Side-chain replacements in a minibinder against a fungal protein

The binder covered an exposed β-strand, the helical face beside it and the adjoining loops of a ribosomal protein/NADH dehydrogenase domain-containing protein from Orbiliaceae. This surface offered backbone hydrogen-bonding groups and a hydrophobic patch bordered by charged side chains.

Target sequence: MAARFAFSRQLKELRFHLCQSGATSNSLRSFITKSYPVMKKNNPEIPILIREAQGVSPRVFARYELGKETQVALSDLSEAEIEAKISALVQQTQA

Starting binder, 65 residues: GYYYYRVRFRYDRYGNLIYREIRFFDRRGRLALDVERIYGRYDRPYAPKLSPRQVRDYYYNRYFR

The predicted pose of the binder on its target:
């Protein structure tokens, strides 16, 4: 049994930027719609923020302990590629 | 799920919606979901006029069962 979206204990916030209607964000919107319930159920302490604006490129930001932040561009990726990148990002540790 | 929600609207001086945010909170008061929509100059005339309950229904159906 795989532990889908078991977030690193060092992750403090997950933030998505996307266009609410633009095709370049279609894969990210689909990913969020399908995966948000699992992510939140497994990680109730971690806020998940969604920032919608017309014309923005899809991105994800992860904030960790000690104020460190990483962002990943999600343009031109399939939903599966997006899942892989987000899984890596949320499982990352500092030690 | 969630236990309660809060919606915020901001308008420009002409009455156009420029910002909409909904926050959902769980029973312990933790932020479950925060969705923010920013309307730029070119999309403000097309922003739908939704009540707080309509905003909640829209995002509930997208992110909760």
């Amino acid at each position: 049994m795989a532990a889908r979206f078991a977030f690193s204990r060092q992750l403090k916030e997950l933030r998505f930027h996307l266009c609410q209607s633009g095709a370049t964000s279609n894969s990210l919107r689909s990913f969020i719609t399908k995966s948000y319930p699992v992510m939140k159920k497994n990680n109730p302490e971690i806020p998940i923020l969604i920032r919608e604006a017309q014309g923005v490129s899809p991105r994800v930001f992860a904030r960790y302990e000690l104020g460190k932040e990483t962002q990943v561009a999600l343009s031109d990726l399939s939903e599966a590629e997006i899942e892989a990148k987000i899984s890596a990002l949320v499982q990352q540790t500092q030690a | 799920g969630y236990y309660y929600y809060r919606v915020r609207f901001r308008y420009d001086r002409y009455g156009n919606l420029i910002y909409r945010e909904i926050r959902f909170f769980d029973r312990r008061g933790r932020l479950a979901l925060d969705v923010e929509r920013i309307y730029g100059r070119y999309d403000r005339p097309y922003a739908p006029k939704l009540s707080p309950r309509q905003v909640r229904d829209y995002y509930y159906n997208r992110y909760f069962r």

All structures and effects on binding described here were computed, not measured.

The binder's third strand paired with the target strand through backbone hydrogen bonds from Asp34, Glu36 and Ile38. Beside this pairing, Leu33, Val35 and the helix residue Tyr63 covered the patch formed by target Ile32, Tyr36 and Ile50. Residues belong to the binder unless marked as the target's. Each trial was made from, and compared with, the best design up to that point, called the parent sequence.

Trial 1. Changing glutamate 36 to aspartate and tyrosine 59 to arginine was predicted to impair binding severely. Glu36 had formed a salt bridge with target Arg51, and Tyr59, on the helix, a hydrogen bond with target Glu52. The variant could not be placed reliably on the target, and the effects of the two replacements could not be separated.

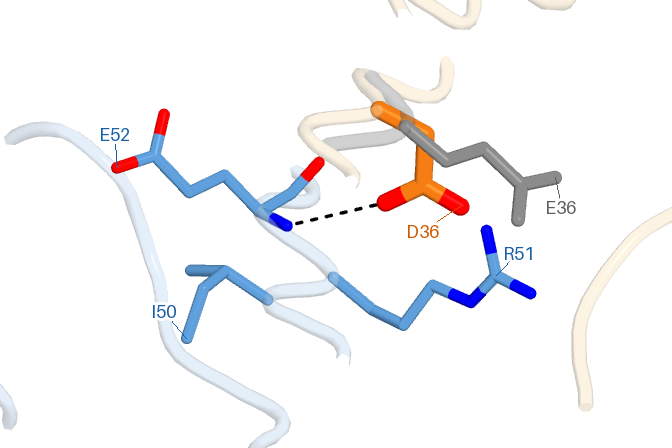
Glutamate 36 to aspartate beside target Ile50, Arg51 and Glu52, with the old side chain gray, the new one orange and target residues blue. Here and below, any dashes link polar atoms that lie close in one sampled model; some don't hold up in repeat predictions, and the text doesn't count them.

Trial 2. With glutamate 21 changed to arginine and isoleucine 38 to threonine, the design was predicted to bind better. Thr38, β-branched like isoleucine and so suited to a strand, kept the backbone bond to target Glu52, whose salt bridge passed from Arg62 to Arg37. Arg21, on the second strand, brought a like charge near target Arg51, and Asp34 lost its bond to target Ile48, so the contacts did not clearly explain the gain. Both replacements entered the parent sequence.

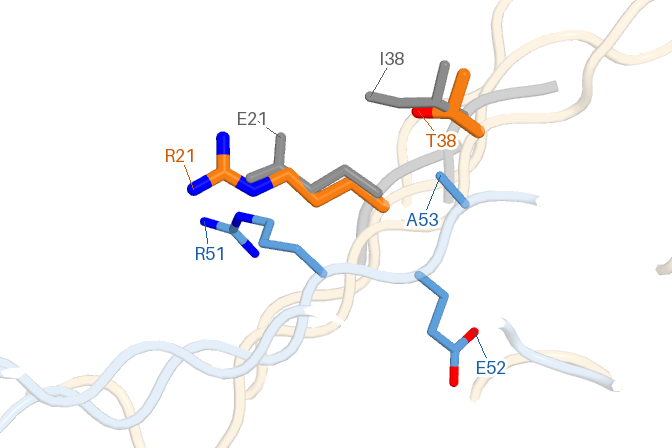
Isoleucine 38 to threonine and glutamate 21 to arginine, with target Arg51, Glu52 and Ala53.

Trial 3. Alanine 32 to isoleucine with arginine 37 to tyrosine was predicted to be strongly deleterious. Ile32 added packing against target Lys40. Tyr37 still lay against target Gln20 and Glu52 but, being uncharged, lost the salt bridge to the latter, a plausible cost.

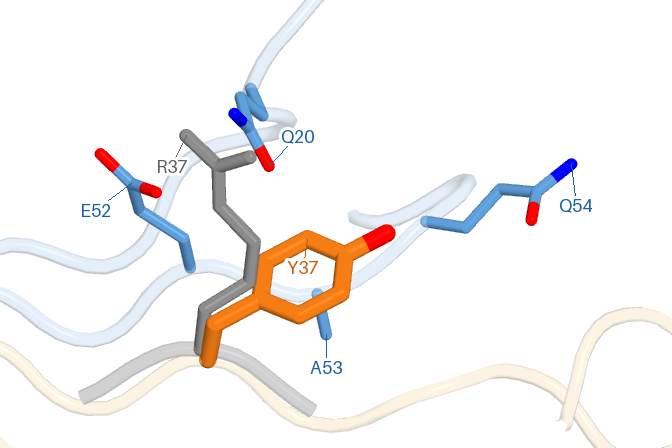
Arginine 37 to tyrosine near target Gln20 and Glu52.

Trial 4. Valine 35 to isoleucine with arginine 37 to tyrosine gave a design predicted to bind far worse. Ile35 rested on target Ile50 as valine had, while Tyr37 exchanged the salt bridge for a hydrogen bond to target Gln20. Two large losses sharing Tyr37 suggested that arginine mattered here, although neither isolated it.

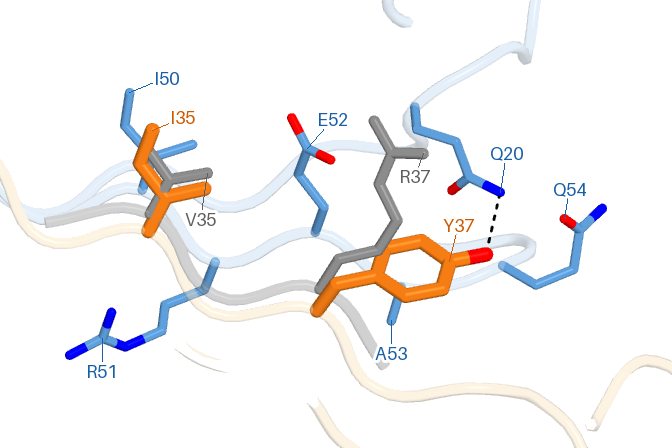
Arginine 37 to tyrosine and valine 35 to isoleucine, with target Gln20, Ile50 and Glu52.

Trial 5. Changing alanine 32 to leucine and aspartate 34 to glutamate was predicted to be neutral. Leu32 only grazed target Tyr36 and Lys40. Glu34 reproduced the aspartate's contacts, including packing against target Leu49 and a salt bridge with target Arg51, so either acid appeared to fit. The parent sequence was retained.

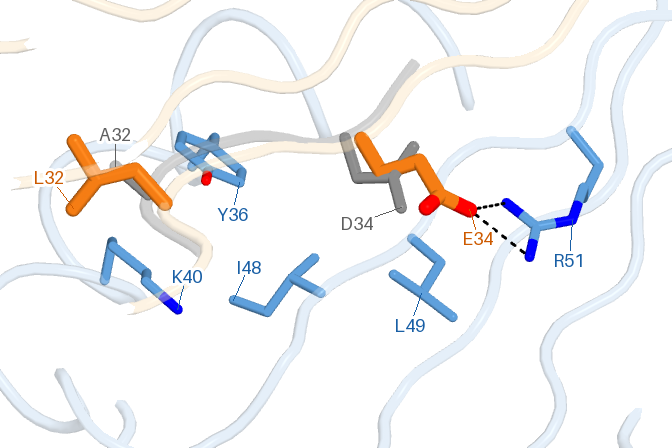
Aspartate 34 to glutamate and alanine 32 to leucine, with target Tyr36, Lys40, Leu49 and Arg51.

Trial 6. Threonine 38 to serine with tyrosine 63 to arginine was predicted to impair binding. Ser38 preserved the backbone bond to target Glu52. The Tyr63 ring had covered target Ile32, Thr33, Tyr36 and Ile50, whereas arginine found no lasting contact, making the lost hydrophobic packing the likelier cause.

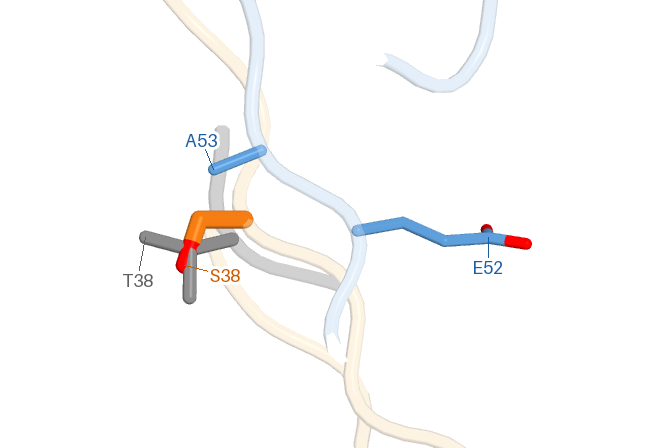
Threonine 38 to serine beside target Glu52 and Ala53.

Trial 7. A variant changing glutamate 36 to phenylalanine and tyrosine 46 to leucine was predicted to bind worse. Phe36 maintained the strand pairing and lay against target Arg51, but without a salt bridge. Loop position 46 had no persistent target contact before or after, which pointed tentatively to position 36.

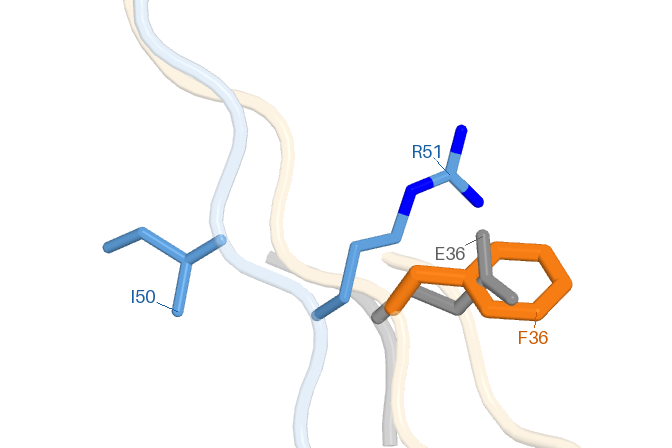
Glutamate 36 to phenylalanine beside target Ile50 and Arg51.

Trial 8. Leucine 33 to aspartate with threonine 38 to lysine was predicted to be highly deleterious. No dependable binding arrangement emerged. Leu33 had packed against target Tyr36, where burying a carboxylate would probably be costly, though lysine in the paired strand may also have contributed.

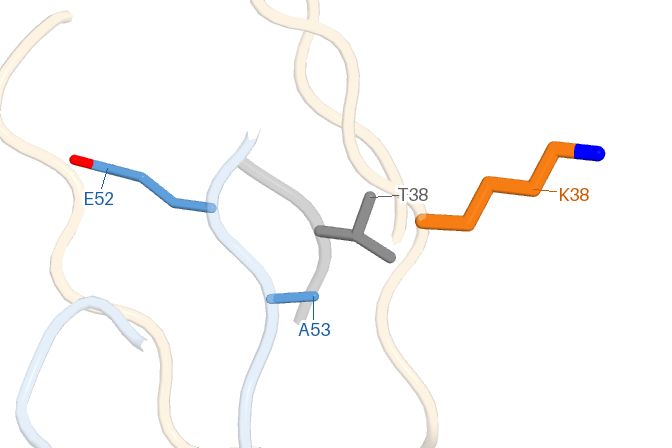
Threonine 38 to lysine, overlaid on the parent's pose beside target Glu52 and Ala53.

Trial 9. Returning arginine 21 to glutamate while changing glutamate 36 to phenylalanine was predicted to impair binding. The like charge near target Arg51 disappeared, but so did the salt bridges from Glu36 to that arginine and from Arg37 to target Glu52. Relieving the apparent repulsion seemed insufficient to offset Phe36.

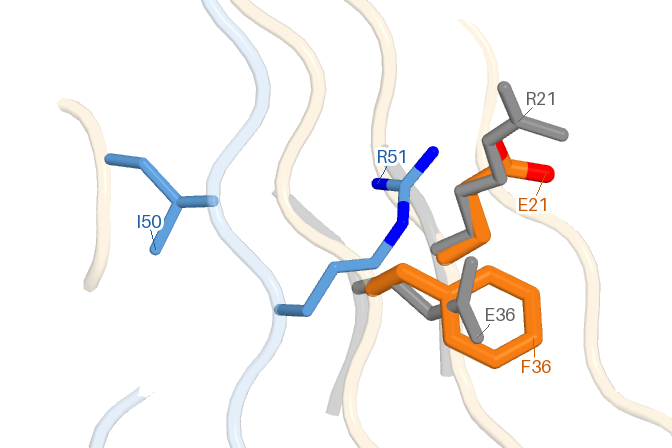
Glutamate 36 to phenylalanine and arginine 21 to glutamate, with target Ile50 and Arg51.

Trial 10. After arginine 30 was changed to lysine and tyrosine 63 to glutamate, the design was predicted to bind far worse. Its position on the target was uncertain. Lysine conserved the charge with which loop residue Arg30 had engaged target Glu45, so the more probable cause was an acid replacing the ring over the hydrophobic patch.

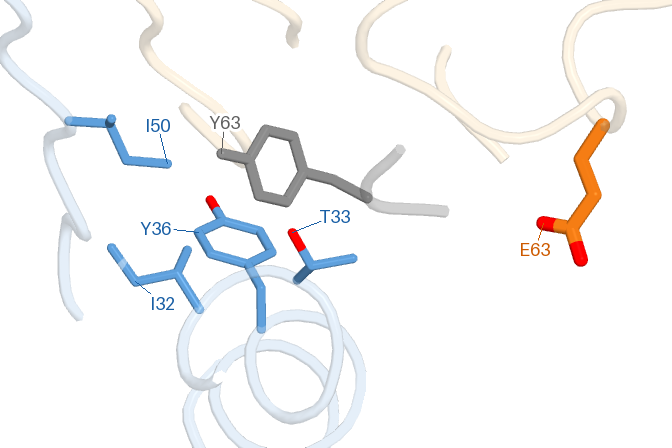
Tyrosine 63 to glutamate, overlaid on the parent's pose near target Ile32, Thr33, Tyr36 and Ile50.

Trial 11. Leucine 33 to tyrosine with threonine 38 to lysine was predicted to impair binding greatly. Both positions kept their contacts, but Tyr63 lost its packing against target Thr33 and Tyr36 and formed a hydrogen bond to target Glu52. The larger residue at 33 may have crowded it aside.

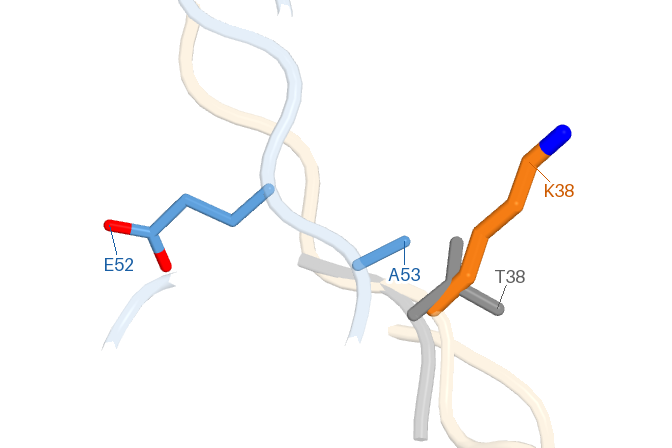
Threonine 38 to lysine beside target Glu52 and Ala53.

Trial 12. Changing valine 35 to phenylalanine and glutamate 36 to asparagine was predicted to be strongly deleterious. The modelled complex was too uncertain to assign new contacts. A ring may not have fitted where valine met target Ile50, and asparagine generally favors strands less than glutamate does.

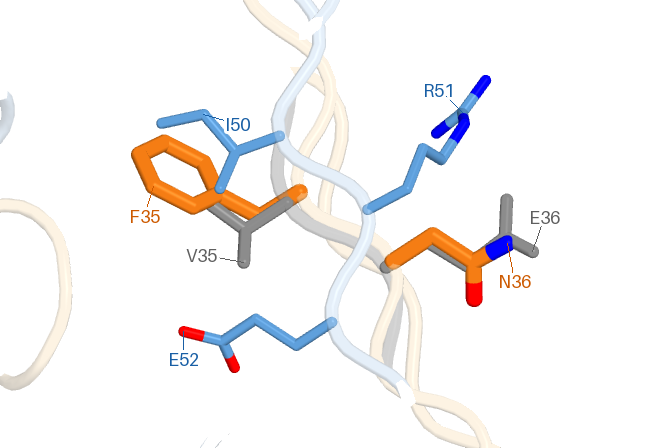
Glutamate 36 to asparagine and valine 35 to phenylalanine, with target Ile50, Arg51 and Glu52.

Trial 13. Leucine 33 to tryptophan with aspartate 43 to serine yielded a variant predicted to bind much worse. Ser43 gave up a loop contact with target Gln54. Trp33 still met target Tyr36, but Tyr63 shifted as in trial 11, supporting the inference that an aromatic residue at 33 competed with it for space.

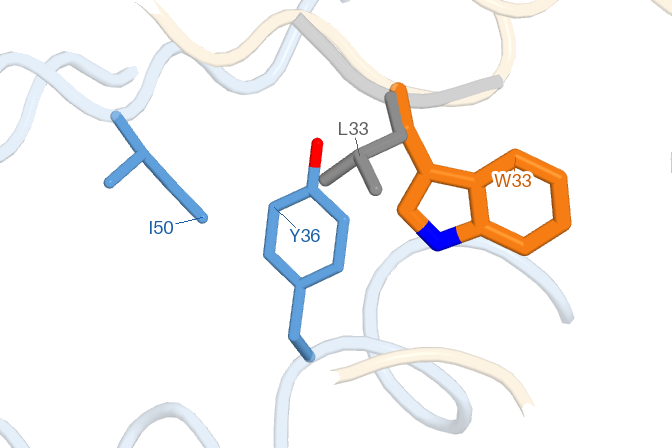
Leucine 33 to tryptophan beside target Tyr36 and Ile50.

Trial 14. Glutamate 36 to serine with tyrosine 42 to glutamate was predicted to improve binding. Ser36 kept the strand pairing without the salt bridge to target Arg51, and Asp34 gained a backbone hydrogen bond to that arginine. The bridge was thus dispensable, suggesting that bulk had been the difficulty with Phe36. Glu42, in a loop, made no lasting contact but could have helped indirectly. Both replacements were carried forward.

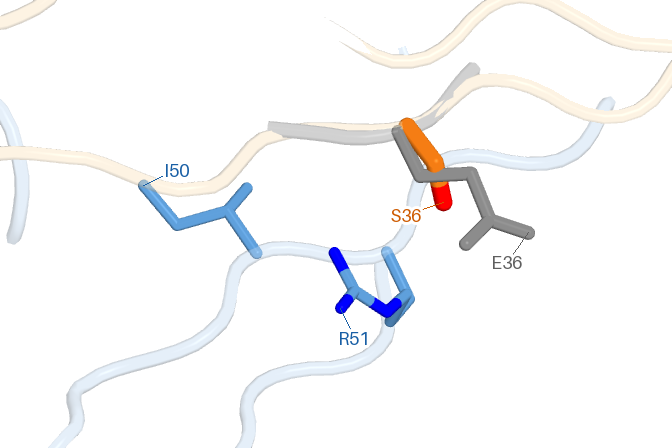
Glutamate 36 to serine beside target Ile50 and Arg51.

Trial 15. With serine 36 changed to phenylalanine and aspartate 43 to asparagine, the design was predicted to bind far worse. Strand pairing persisted, but Asp34 lost its new bond to target Arg51, and Asn43 only brushed target Gln54. Phe36 had again accompanied a loss, although the changed loop may have added to it.

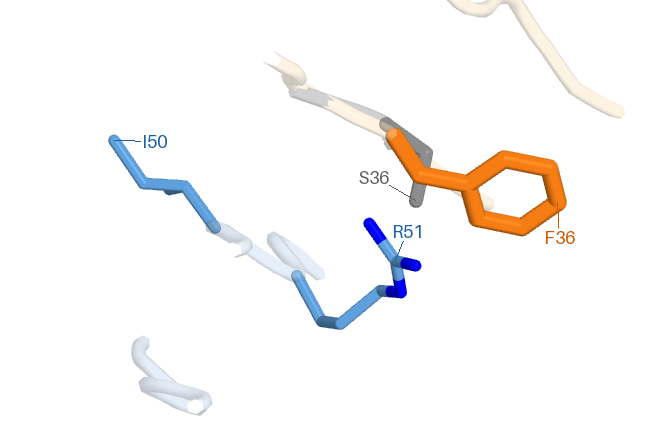
Serine 36 to phenylalanine beside target Ile50 and Arg51.

Trial 16. Arginine 30 to leucine with serine 36 to alanine was predicted to be neutral. Leu30 lay against target Pro44 and Glu45 without the former salt bridge. Ala36 matched the contacts of serine, implying that the hydroxyl was unnecessary. Neither replacement was kept.

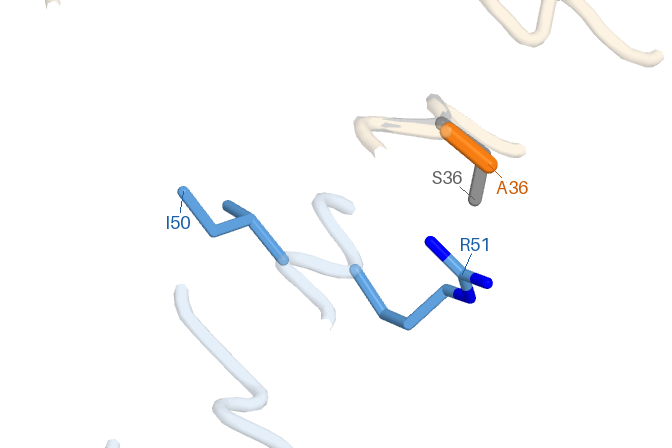
Serine 36 to alanine beside target Ile50 and Arg51.

Trial 17. Changing arginine 30 to methionine and arginine 65 to histidine left predicted binding about the same. Met30 touched target Glu45 without pairing charges, again suggesting that this salt bridge mattered little. The terminal residue only skimmed target Thr33 in either form, and the parent sequence stood.

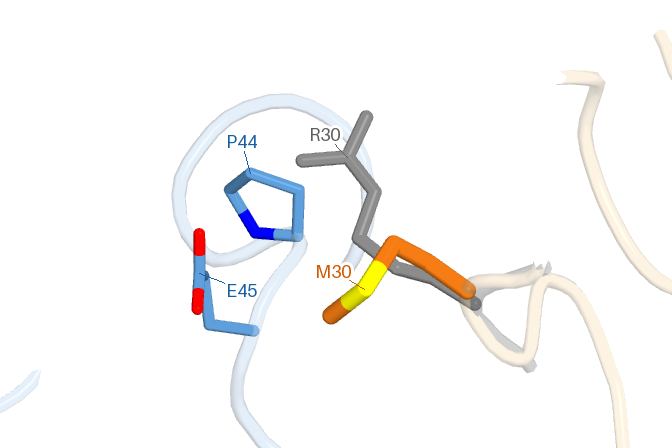
Arginine 30 to methionine beside target Pro44 and Glu45.

Trial 18. Arginine 20 to valine with asparagine 61 to arginine was predicted to be beneficial. Neither position steadily contacted the target before or after, although Thr38 gained packing against target Ala53. Valine suits a strand, where residue 20 lay, and arginine a helix, where residue 61 lay, so the pair may have steadied the binder's fold. Both were kept.

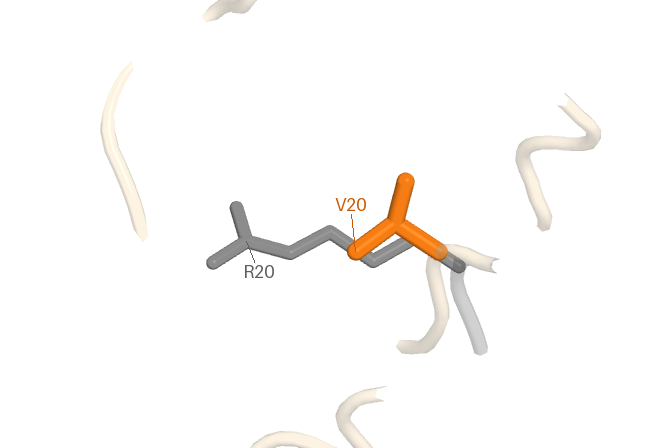
Arginine 20 to valine, with no target residue near enough to be drawn.

The best design combined the replacements of trials 2, 14 and 18 and was predicted to bind far better than the starting binder.

Final sequence: GYYYYRVRFRYDRYGNLIYVRIRFFDRRGRLALDVSRTYGREDRPYAPKLSPRQVRDYYYRRYFR

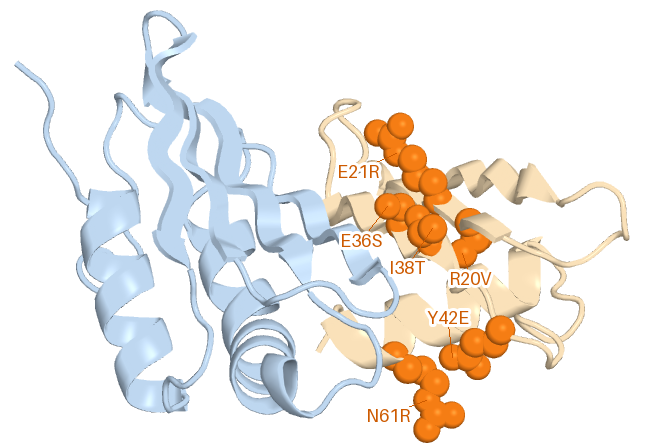
The final complex, with the target pale blue, the binder pale orange and side chains that differ from the start as orange spheres.

Overall, the predictions favored a binder strand whose positions 34, 36 and 38 paired with the backbone of target Ile50 and Glu52. Along it, they favored a small serine or alanine at 36, arginine at 37 to meet target Glu52 and threonine at 38, and accepted either acid at 34 beside target Arg51. The hydrophobic patch was best covered by leucine at 33, valine at 35 and tyrosine at 63, whereas position 30 tolerated uncharged side chains.

The predictions argued against charged residues at 33 or 63, aromatic rings at 33, 35, 36 or 37, and lysine at 38. Because replacements were always made in pairs, these preferences remained inferences. Together they described a binder that kept its strand closely paired with the target's and left room for Tyr63 to lie against the target helix.